# A minibinder for a bacterial DUF4286 domain-containing protein

Target sequence: MSFRTGSPRLSTVSLGNGRRDTGGRTALRAPPTPVRRRPDMATVLFVVKATISKDQEAAFNRWYNEEHCPQLLQYKGAVSARRYRAILGEDKYQYMALYEFQDEPTFRRFLESTQLKDLKTEYDAKFGASERARAAYVQVWP

Starting binder, 91 residues: MAINLNKKELFDAIYYYFIALYLLVKDDKLKKMLREMKDGGEYEKLTKKELRKFRKFFKKALKKAKKGDYSDEAIEDAKEIIEAIKEYLKR

Modelled complex:
Amino acid sequence: MSFRTGSPRLSTVSLGNGRRDTGGRTALRAPPTPVRRRPDMATVLFVVKATISKDQEAAFNRWYNEEHCPQLLQYKGAVSARRYRAILGEDKYQYMALYEFQDEPTFRRFLESTQLKDLKTEYDAKFGASERARAAYVQVWP
Amino acid sequence: MAINLNKKELFDAIYYYFIALYLLVKDDKLKKMLREMKDGGEYEKLTKKELRKFRKFFKKALKKAKKGDYSDEAIEDAKEIIEAIKEYLKR
Repeated sequence: MSFRTGSPRLSTVSLGNGRRDTGGRTALRAPPTPVRRRPDMATVLFVVKATISKDQEAAFNRWYNEEHCPQLLQYKGAVSARRYRAILGEDKYQYMALYEFQDEPTFRRFLESTQLKDLKTEYDAKFGASERARAAYVQVWP
Repeated sequence: MAINLNKKELFDAIYYYFIALYLLVKDDKLKKMLREMKDGGEYEKLTKKELRKFRKFFKKALKKAKKGDYSDEAIEDAKEIIEAIKEYLKR
């Protein structure tokens, strides 16, 4: 039984390097070896940093983890999503989302997509006071 | 092989994939019901009638995903959850 290519479990959504994990499920699946097909293509990391007020932080993290990231990952060529909390340095943004896309043409199509527009609309409707800084980087090594 | 999930496993899968594919169909009534069941730990209250509504949602989502920029994995996941609901309803 598999709910993913080579991954037998709906509840163990495994990202190409862990990005589709929806939390706490058995590892019935083993993804293919991590870079089995990848070294041939430079990927793109799309970086979104965010502020959030203390009173909204718990709801923001739940929504981001349960809705926003999983929804972005459904886009063709979106490879992974991870979120990080700031722990060092002087950065006004407390959280960072890292989205990996398979290549630059795919990322540029995503930038023009209705899917990104819908994602931004949901974000603005729920957490409009959250400031965001966006940047993207093409892989230069390996 | 038939996808053979118990009710808790099926609910968890429906919850994840409904939210992941929500923007394709945006059924607010189903979303509210699903959220309330999740927050209350009340997956046992999921009825066969409601399962048929979720299957209908996923069939709509699948149709739209095939026309859009959704991944092959998203399309396959939608197919699998539709089949999992179908198998559960046979019991």

The target's site includes an acidic pair, Glu66 and Glu67, beside Arg62, followed by a surface running from Pro70 to Lys76. Its Leu10 and a helical stretch around Glu122 also meet the binder, which presents helices 1, 2 and 4 and the loop before helix 4.

All structures and binding effects here are computed, and none has been checked by experiment. Each variant makes one replacement in the template, the best design so far. Residues belong to the binder unless marked as the target's.

## The faces of helices 1 and 4

How does binding shift, if at all, with Asp77Ser?

Prediction: It doesn't shift. In helix 4, aspartate grazes target Phe3 and Leu10. Serine rests against that phenylalanine, with no evident benefit, and is not kept.

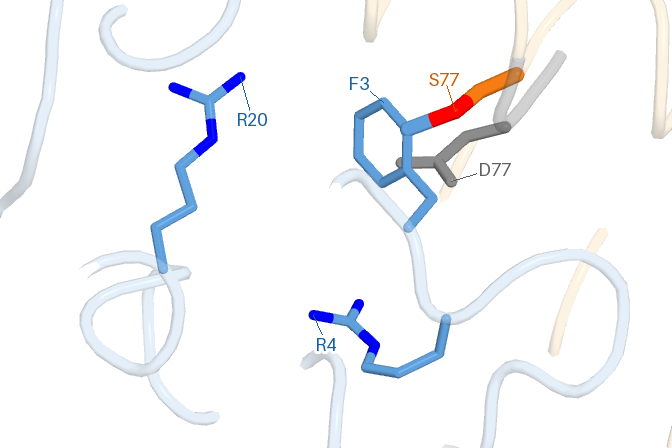
Asp77Ser, with the old side chain gray, the new one orange, and target Phe3, Arg4 and Arg20 blue. Only one of the repeated predictions is pictured each time, with dashes for its possible hydrogen bonds; the text counts only contacts that most of the models share.

True or false: Tyr16Gly changes binding very little.

Prediction: True. The helix 1 tyrosine lies against target Val13 and Pro70, whereas glycine only brushes target Phe3 in a shifted pose. The ring appears dispensable, but the template stands.

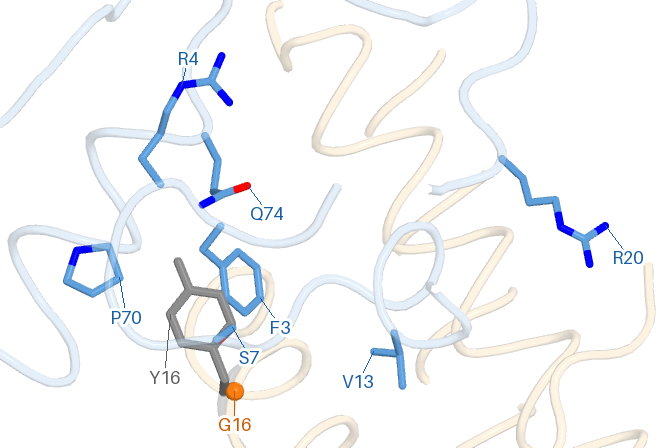
Tyr16Gly near target Phe3, Val13 and Pro70.

Would Leu23Lys hurt the binder's grip?

Prediction: No, binding should hold steady. In helix 1, leucine nestles among target Gln71, Asp118, Leu119 and Glu122. Lysine keeps the glutamine contact and forms a salt bridge with the glutamate, but the binder moves, separating Tyr70 from target Gln115 and Asp72 from target Lys76. Gains and losses may cancel, and leucine stays.

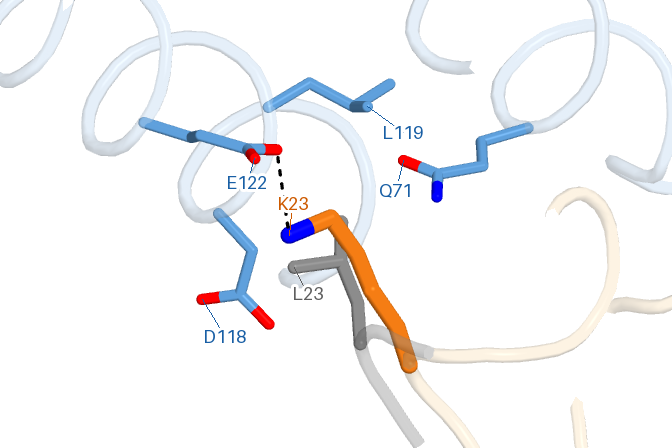
Leu23Lys among target Gln71, Asp118, Leu119 and Glu122.

Would ordering Ile81Val give me a better binder?

Prediction: No, an equivalent one. Isoleucine in helix 4 leans on target Leu10, which the shorter valine scarcely reaches in an altered pose. That contact seems to matter little, and the template is unchanged.

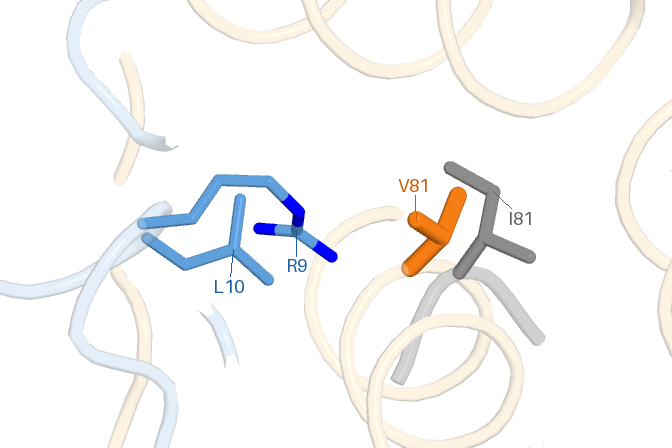
Ile81Val beside target Arg9 and Leu10.

## Around the target's acidic pair and Gln74

Would Ile19Leu likely compromise the binder's hold?

Prediction: Unlikely; the modeled hold tightens greatly. Both helix 1 residues sit against target Glu67 and make a backbone hydrogen bond to target Gln71, but leucine also reaches target Glu66. Tyr15 gains a hydrogen bond to target Arg62, while Leu23 leaves target Leu119. Leucine branches farther from the backbone, which may suit both this surface and the helix. This variant becomes the template.

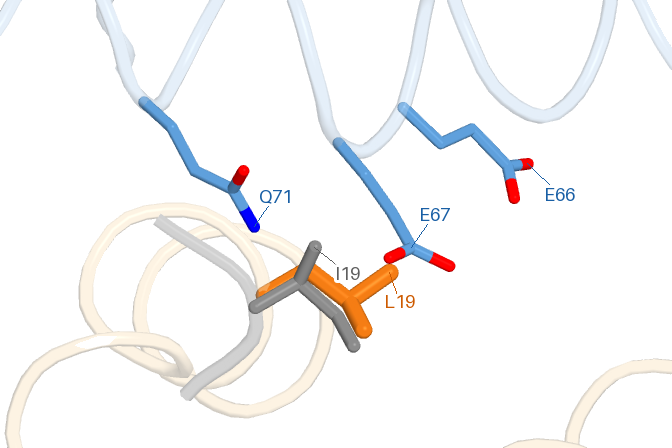
Ile19Leu beside target Glu66, Glu67 and Gln71.

If the binder carried Asp69Ile, would binding get stronger?

Prediction: No, it is expected to weaken. This loop position keeps its contact with target Tyr75 and its backbone hydrogen bond to target Lys76, and isoleucine adds contact with target Gln115. The contacts do not explain the decline. Aspartate stays.

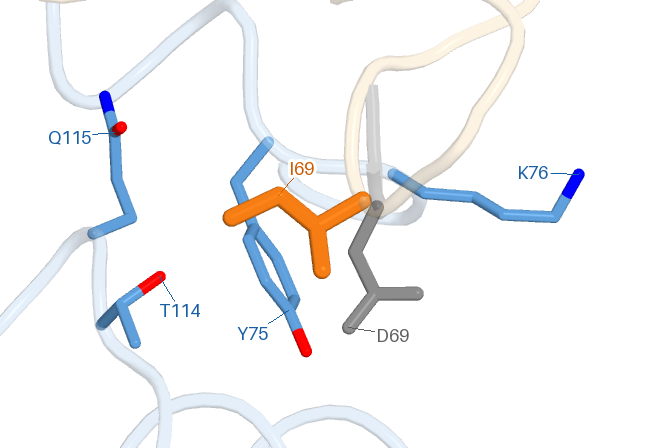
Asp69Ile near target Tyr75, Lys76 and Gln115.

Which way, if any, does binding move with Tyr16Arg?

Prediction: It stays level. Arginine gives up tyrosine's contact with target Pro70 and finds no lasting partner. The binder resettles and Leu23 regains target Leu119, perhaps compensating. The replacement is not kept.

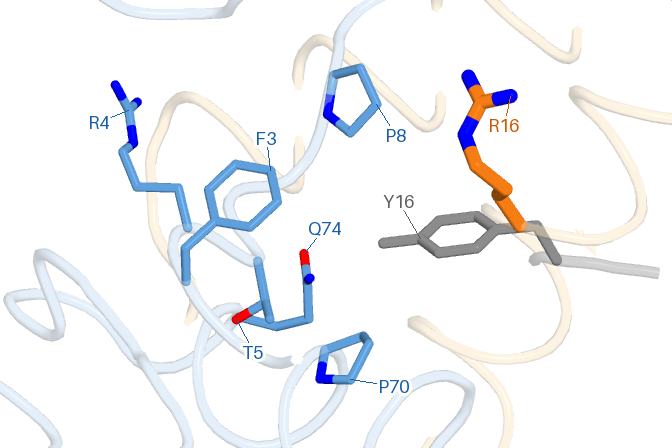
Tyr16Arg near target Phe3, Pro70 and Gln74.

True or false: compared with the template, Leu19Arg changes binding very little.

Prediction: False; computed binding deteriorates. Arginine forms salt bridges with target Glu66 and Glu67, where leucine simply packs, but the pose changes and Arg35 loses its bridges to both. The arginines may compete for the same charges, so leucine remains.

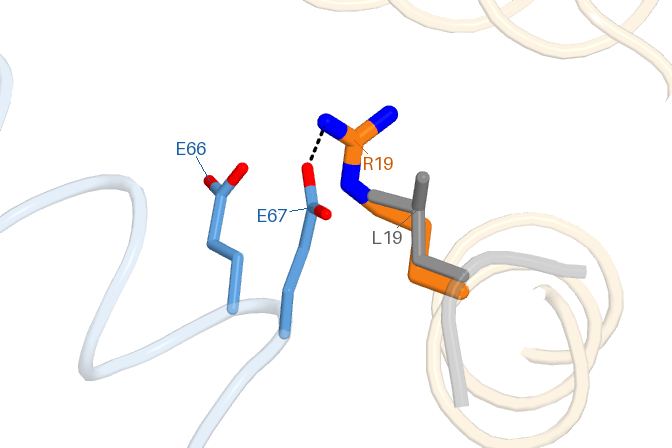
Leu19Arg facing target Glu66 and Glu67.

Would Tyr16Asn hurt the binder's grip?

Prediction: Yes, it should weaken binding severely. Tyrosine contacts target Pro70, while the asparagine variant cannot be placed reliably. Losing the ring is an unlikely cause, since glycine and arginine are tolerated. The drop is unexplained, and tyrosine stays.

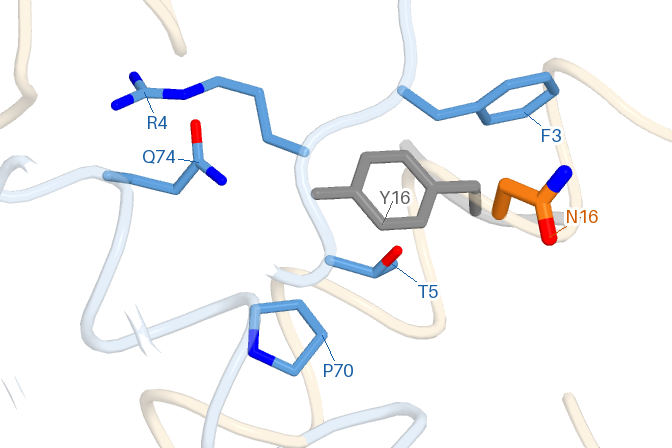
Tyr16Asn laid onto the template's pose, near target Phe3, Pro70 and Gln74.

Would ordering Arg35Glu give me a better binder than I have now?

Prediction: No, a far worse one. From helix 2, arginine bridges to target Glu66 and Glu67, despite the like charge of target Arg62 nearby. Glutamate yields no trustworthy pose, plausibly because the acidic pair repels it, and is set aside.

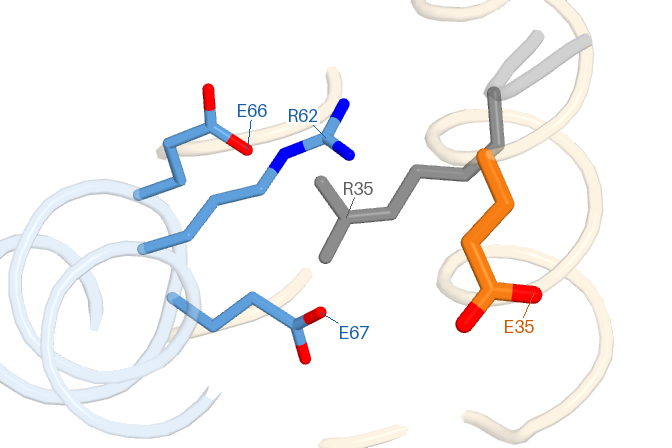
Arg35Glu laid onto the template's pose, beside target Arg62, Glu66 and Glu67.

Would Ala74His likely compromise the hold on the target?

Prediction: Yes, it likely would. Both helix 4 residues touch target Gln74. Histidine adds a hydrogen bond to the backbone of target Leu73, and the binder shifts, bringing Arg35 against target Arg62. The larger side chain may disturb a close fit, and alanine stays.

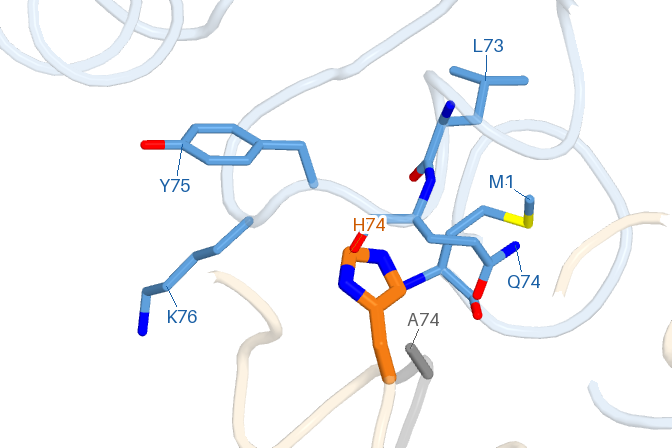
Ala74His beside target Leu73, Gln74 and Tyr75.

If the binder carried Arg35Tyr, would it bind more strongly?

Prediction: No, binding should stay about the same. Tyrosine trades arginine's salt bridges for a hydrogen bond to target Glu67 and packing against target Arg62. In the adjusted pose, Leu23 also meets target Leu119. Relief of charge repulsion may help balance the trade. The template keeps arginine.

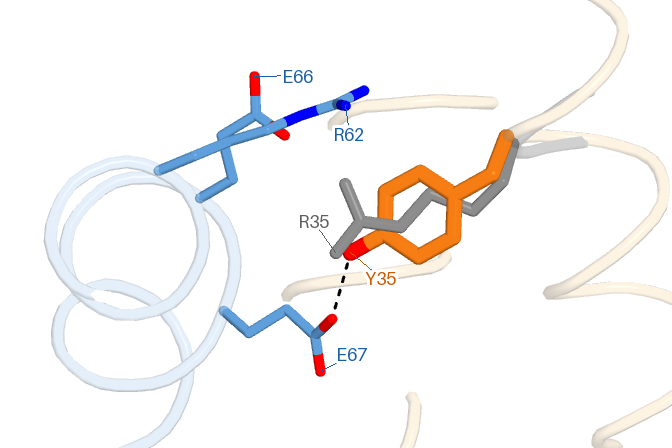
Arg35Tyr beside target Arg62, Glu66 and Glu67, with the old binder laid onto the new pose.

## Helix 1 and the target's N-terminal segment

How does binding shift, if at all, with Tyr16Glu?

Prediction: No real shift is expected. Glutamate loses the ring's contact with target Pro70 and only skims target Phe3, while Leu23 recovers target Leu119. Again the ring seems optional, though the template retains it.

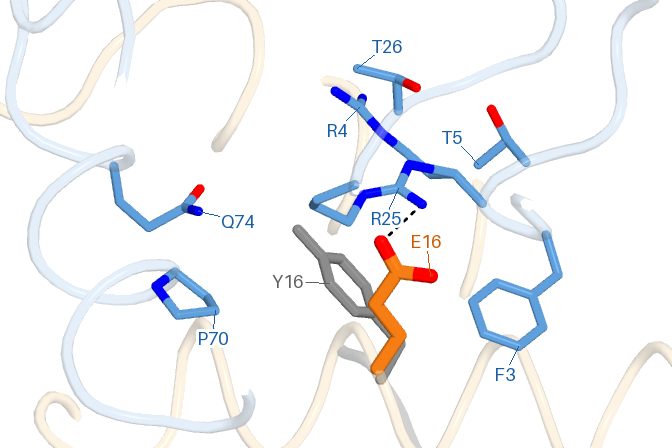
Tyr16Glu near target Phe3, Arg4 and Pro70.

True or false: Ala13Leu makes little difference to binding.

Prediction: True. Alanine has no consistent partner in this template, and leucine extends to target Leu10. That extra hydrophobic contact apparently adds little and is not carried forward.

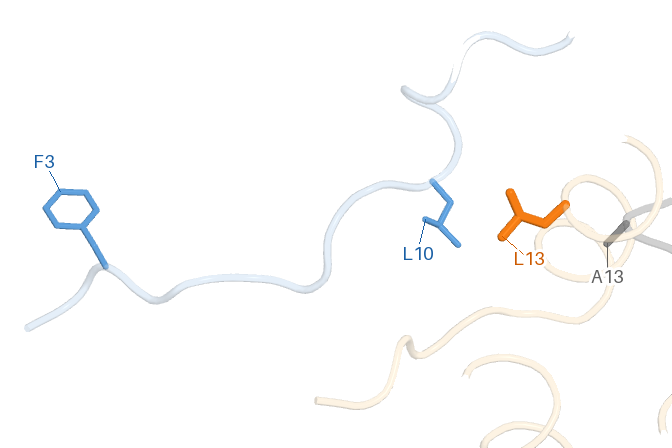
Ala13Leu near target Phe3 and Leu10.

Would Tyr17Leu hurt the binder's grip?

Prediction: No, it should improve it. Tyrosine lacks a stable contact in this template, while leucine meets target Phe3. As the binder repositions, Ala13 and Asp77 also gather against that ring and Leu23 regains target Leu119, although Tyr16 leaves target Pro70 and Leu19 leaves target Glu66. Removing the bulky tyrosine may permit a better overall fit. This variant becomes the template.

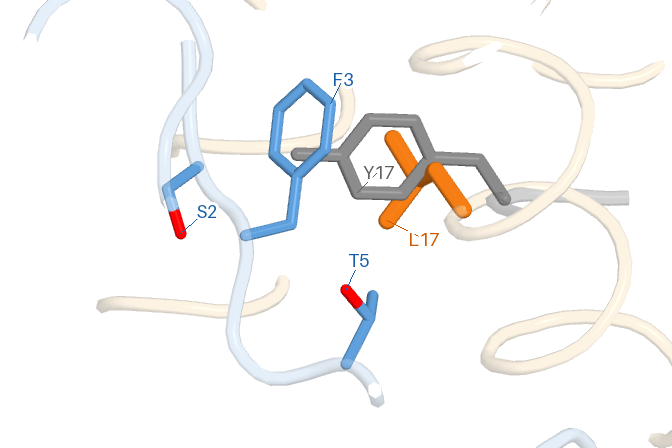
Tyr17Leu beside target Ser2, Phe3 and Thr5.

Would ordering Leu17Gly give me a better binder?

Prediction: No, a comparable one. Glycine hardly reaches target Phe3, and Ala13, Tyr16 and Ala20 lose contact with target Phe3, Thr5 and Pro70, respectively. This suggests that the preceding gain owes more to tyrosine's removal than to leucine's packing. Leucine is retained.

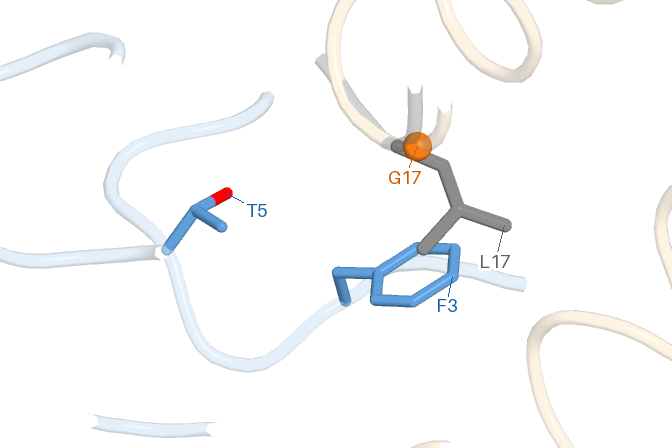
Leu17Gly beside target Phe3 and Thr5.

## The binder's loop and helices 2 and 4

Is Ser71Leu likely to compromise the binder's hold?

Prediction: Yes, severely. The loop serine hydrogen-bonds to target Arg4 and pairs backbone to backbone with target Gln74. With leucine, no dependable pose emerges. Lacking a hydroxyl and taking more room, it may disrupt this close approach. Serine stays.

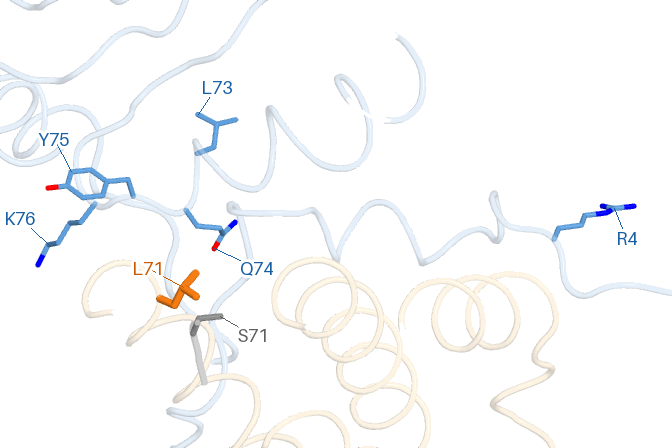
Ser71Leu near target Arg4, Gln74 and Lys76.

If the binder carried Asp77Leu, would binding get stronger?

Prediction: No, it should weaken instead. Aspartate lies against target Phe3 and hydrogen-bonds to the backbone of target Arg4, whereas leucine merely grazes target Arg9 and Leu10. The pose changes: Ile3 and Glu80 reach target Leu10, but Ala13 loses target Phe3, and Tyr16 loses target Thr5 and Ser7. A small polar residue may help seat this segment, and aspartate remains.

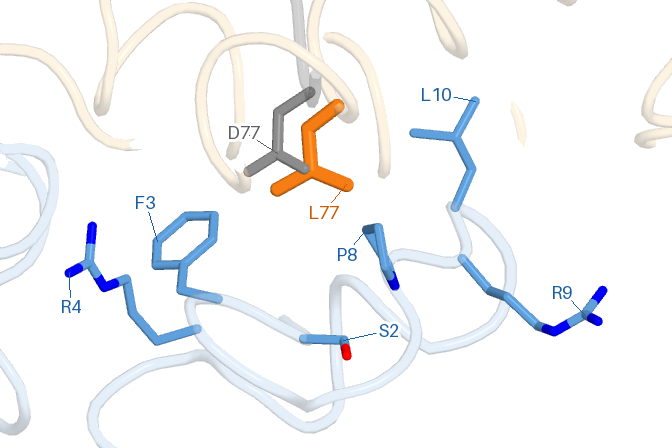
Asp77Leu near target Phe3, Arg4, Arg9 and Leu10.

Does binding shift with Arg35Val?

Prediction: Not appreciably. Valine gives up the salt bridges to target Glu66 and Glu67 and makes no persistent contact. Their benefit may be offset by arginine's closeness to target Arg62. The template is unchanged.

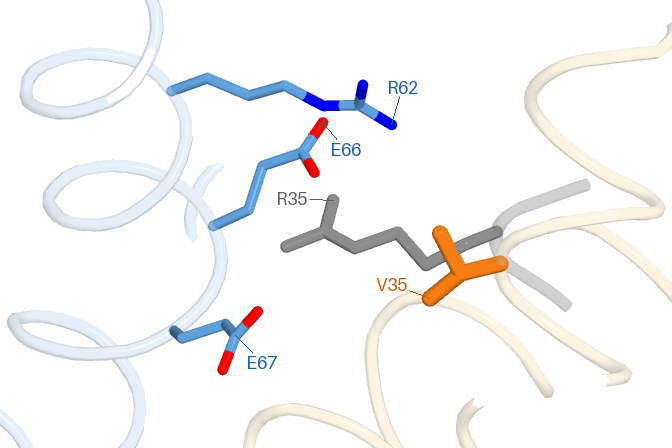
Arg35Val near target Arg62, Glu66 and Glu67.

## The whole interface

The best design carries Ile19Leu + Tyr17Leu and is predicted to bind far better than the start, with a confidently modeled interface.

Final sequence: MAINLNKKELFDAIYYLFLALYLLVKDDKLKKMLREMKDGGEYEKLTKKELRKFRKFFKKALKKAKKGDYSDEAIEDAKEIIEAIKEYLKR

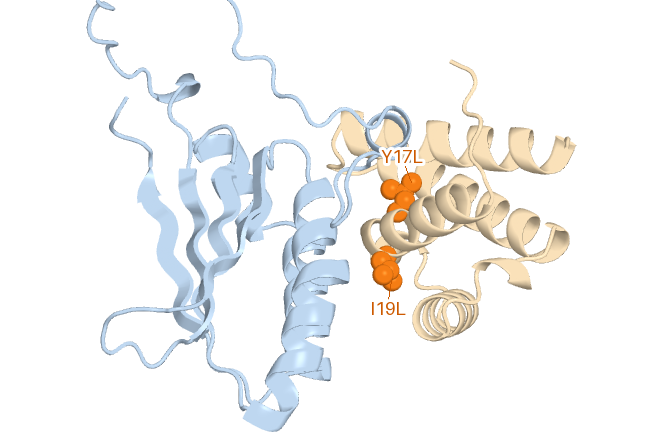
The final complex, with the target pale blue, the binder pale orange, and the Tyr17Leu + Ile19Leu side chains as orange spheres.

In helix 1, the predictions favor leucine at 19 over isoleucine or arginine, even beside the target's acidic pair. At 17, near target Phe3, they favor something smaller than tyrosine, with leucine and glycine comparable. Tyr15 supplies hydrogen bonds and Ala20 packing, though neither is varied.

Around the loop and helix 4, they favor keeping Asp69 and Ser71, whose backbones pair with the target's, along with a compact Ala74 and a small polar residue at 77. The bulkier or more hydrophobic replacements tried at these positions all lower predicted binding.

Positions 13, 23 and 81 tolerate the replacements tried. Position 35 accepts arginine, tyrosine or valine, and position 16 accepts tyrosine, glycine, arginine or glutamate, but the predictions argue strongly against glutamate at 35 and asparagine at 16.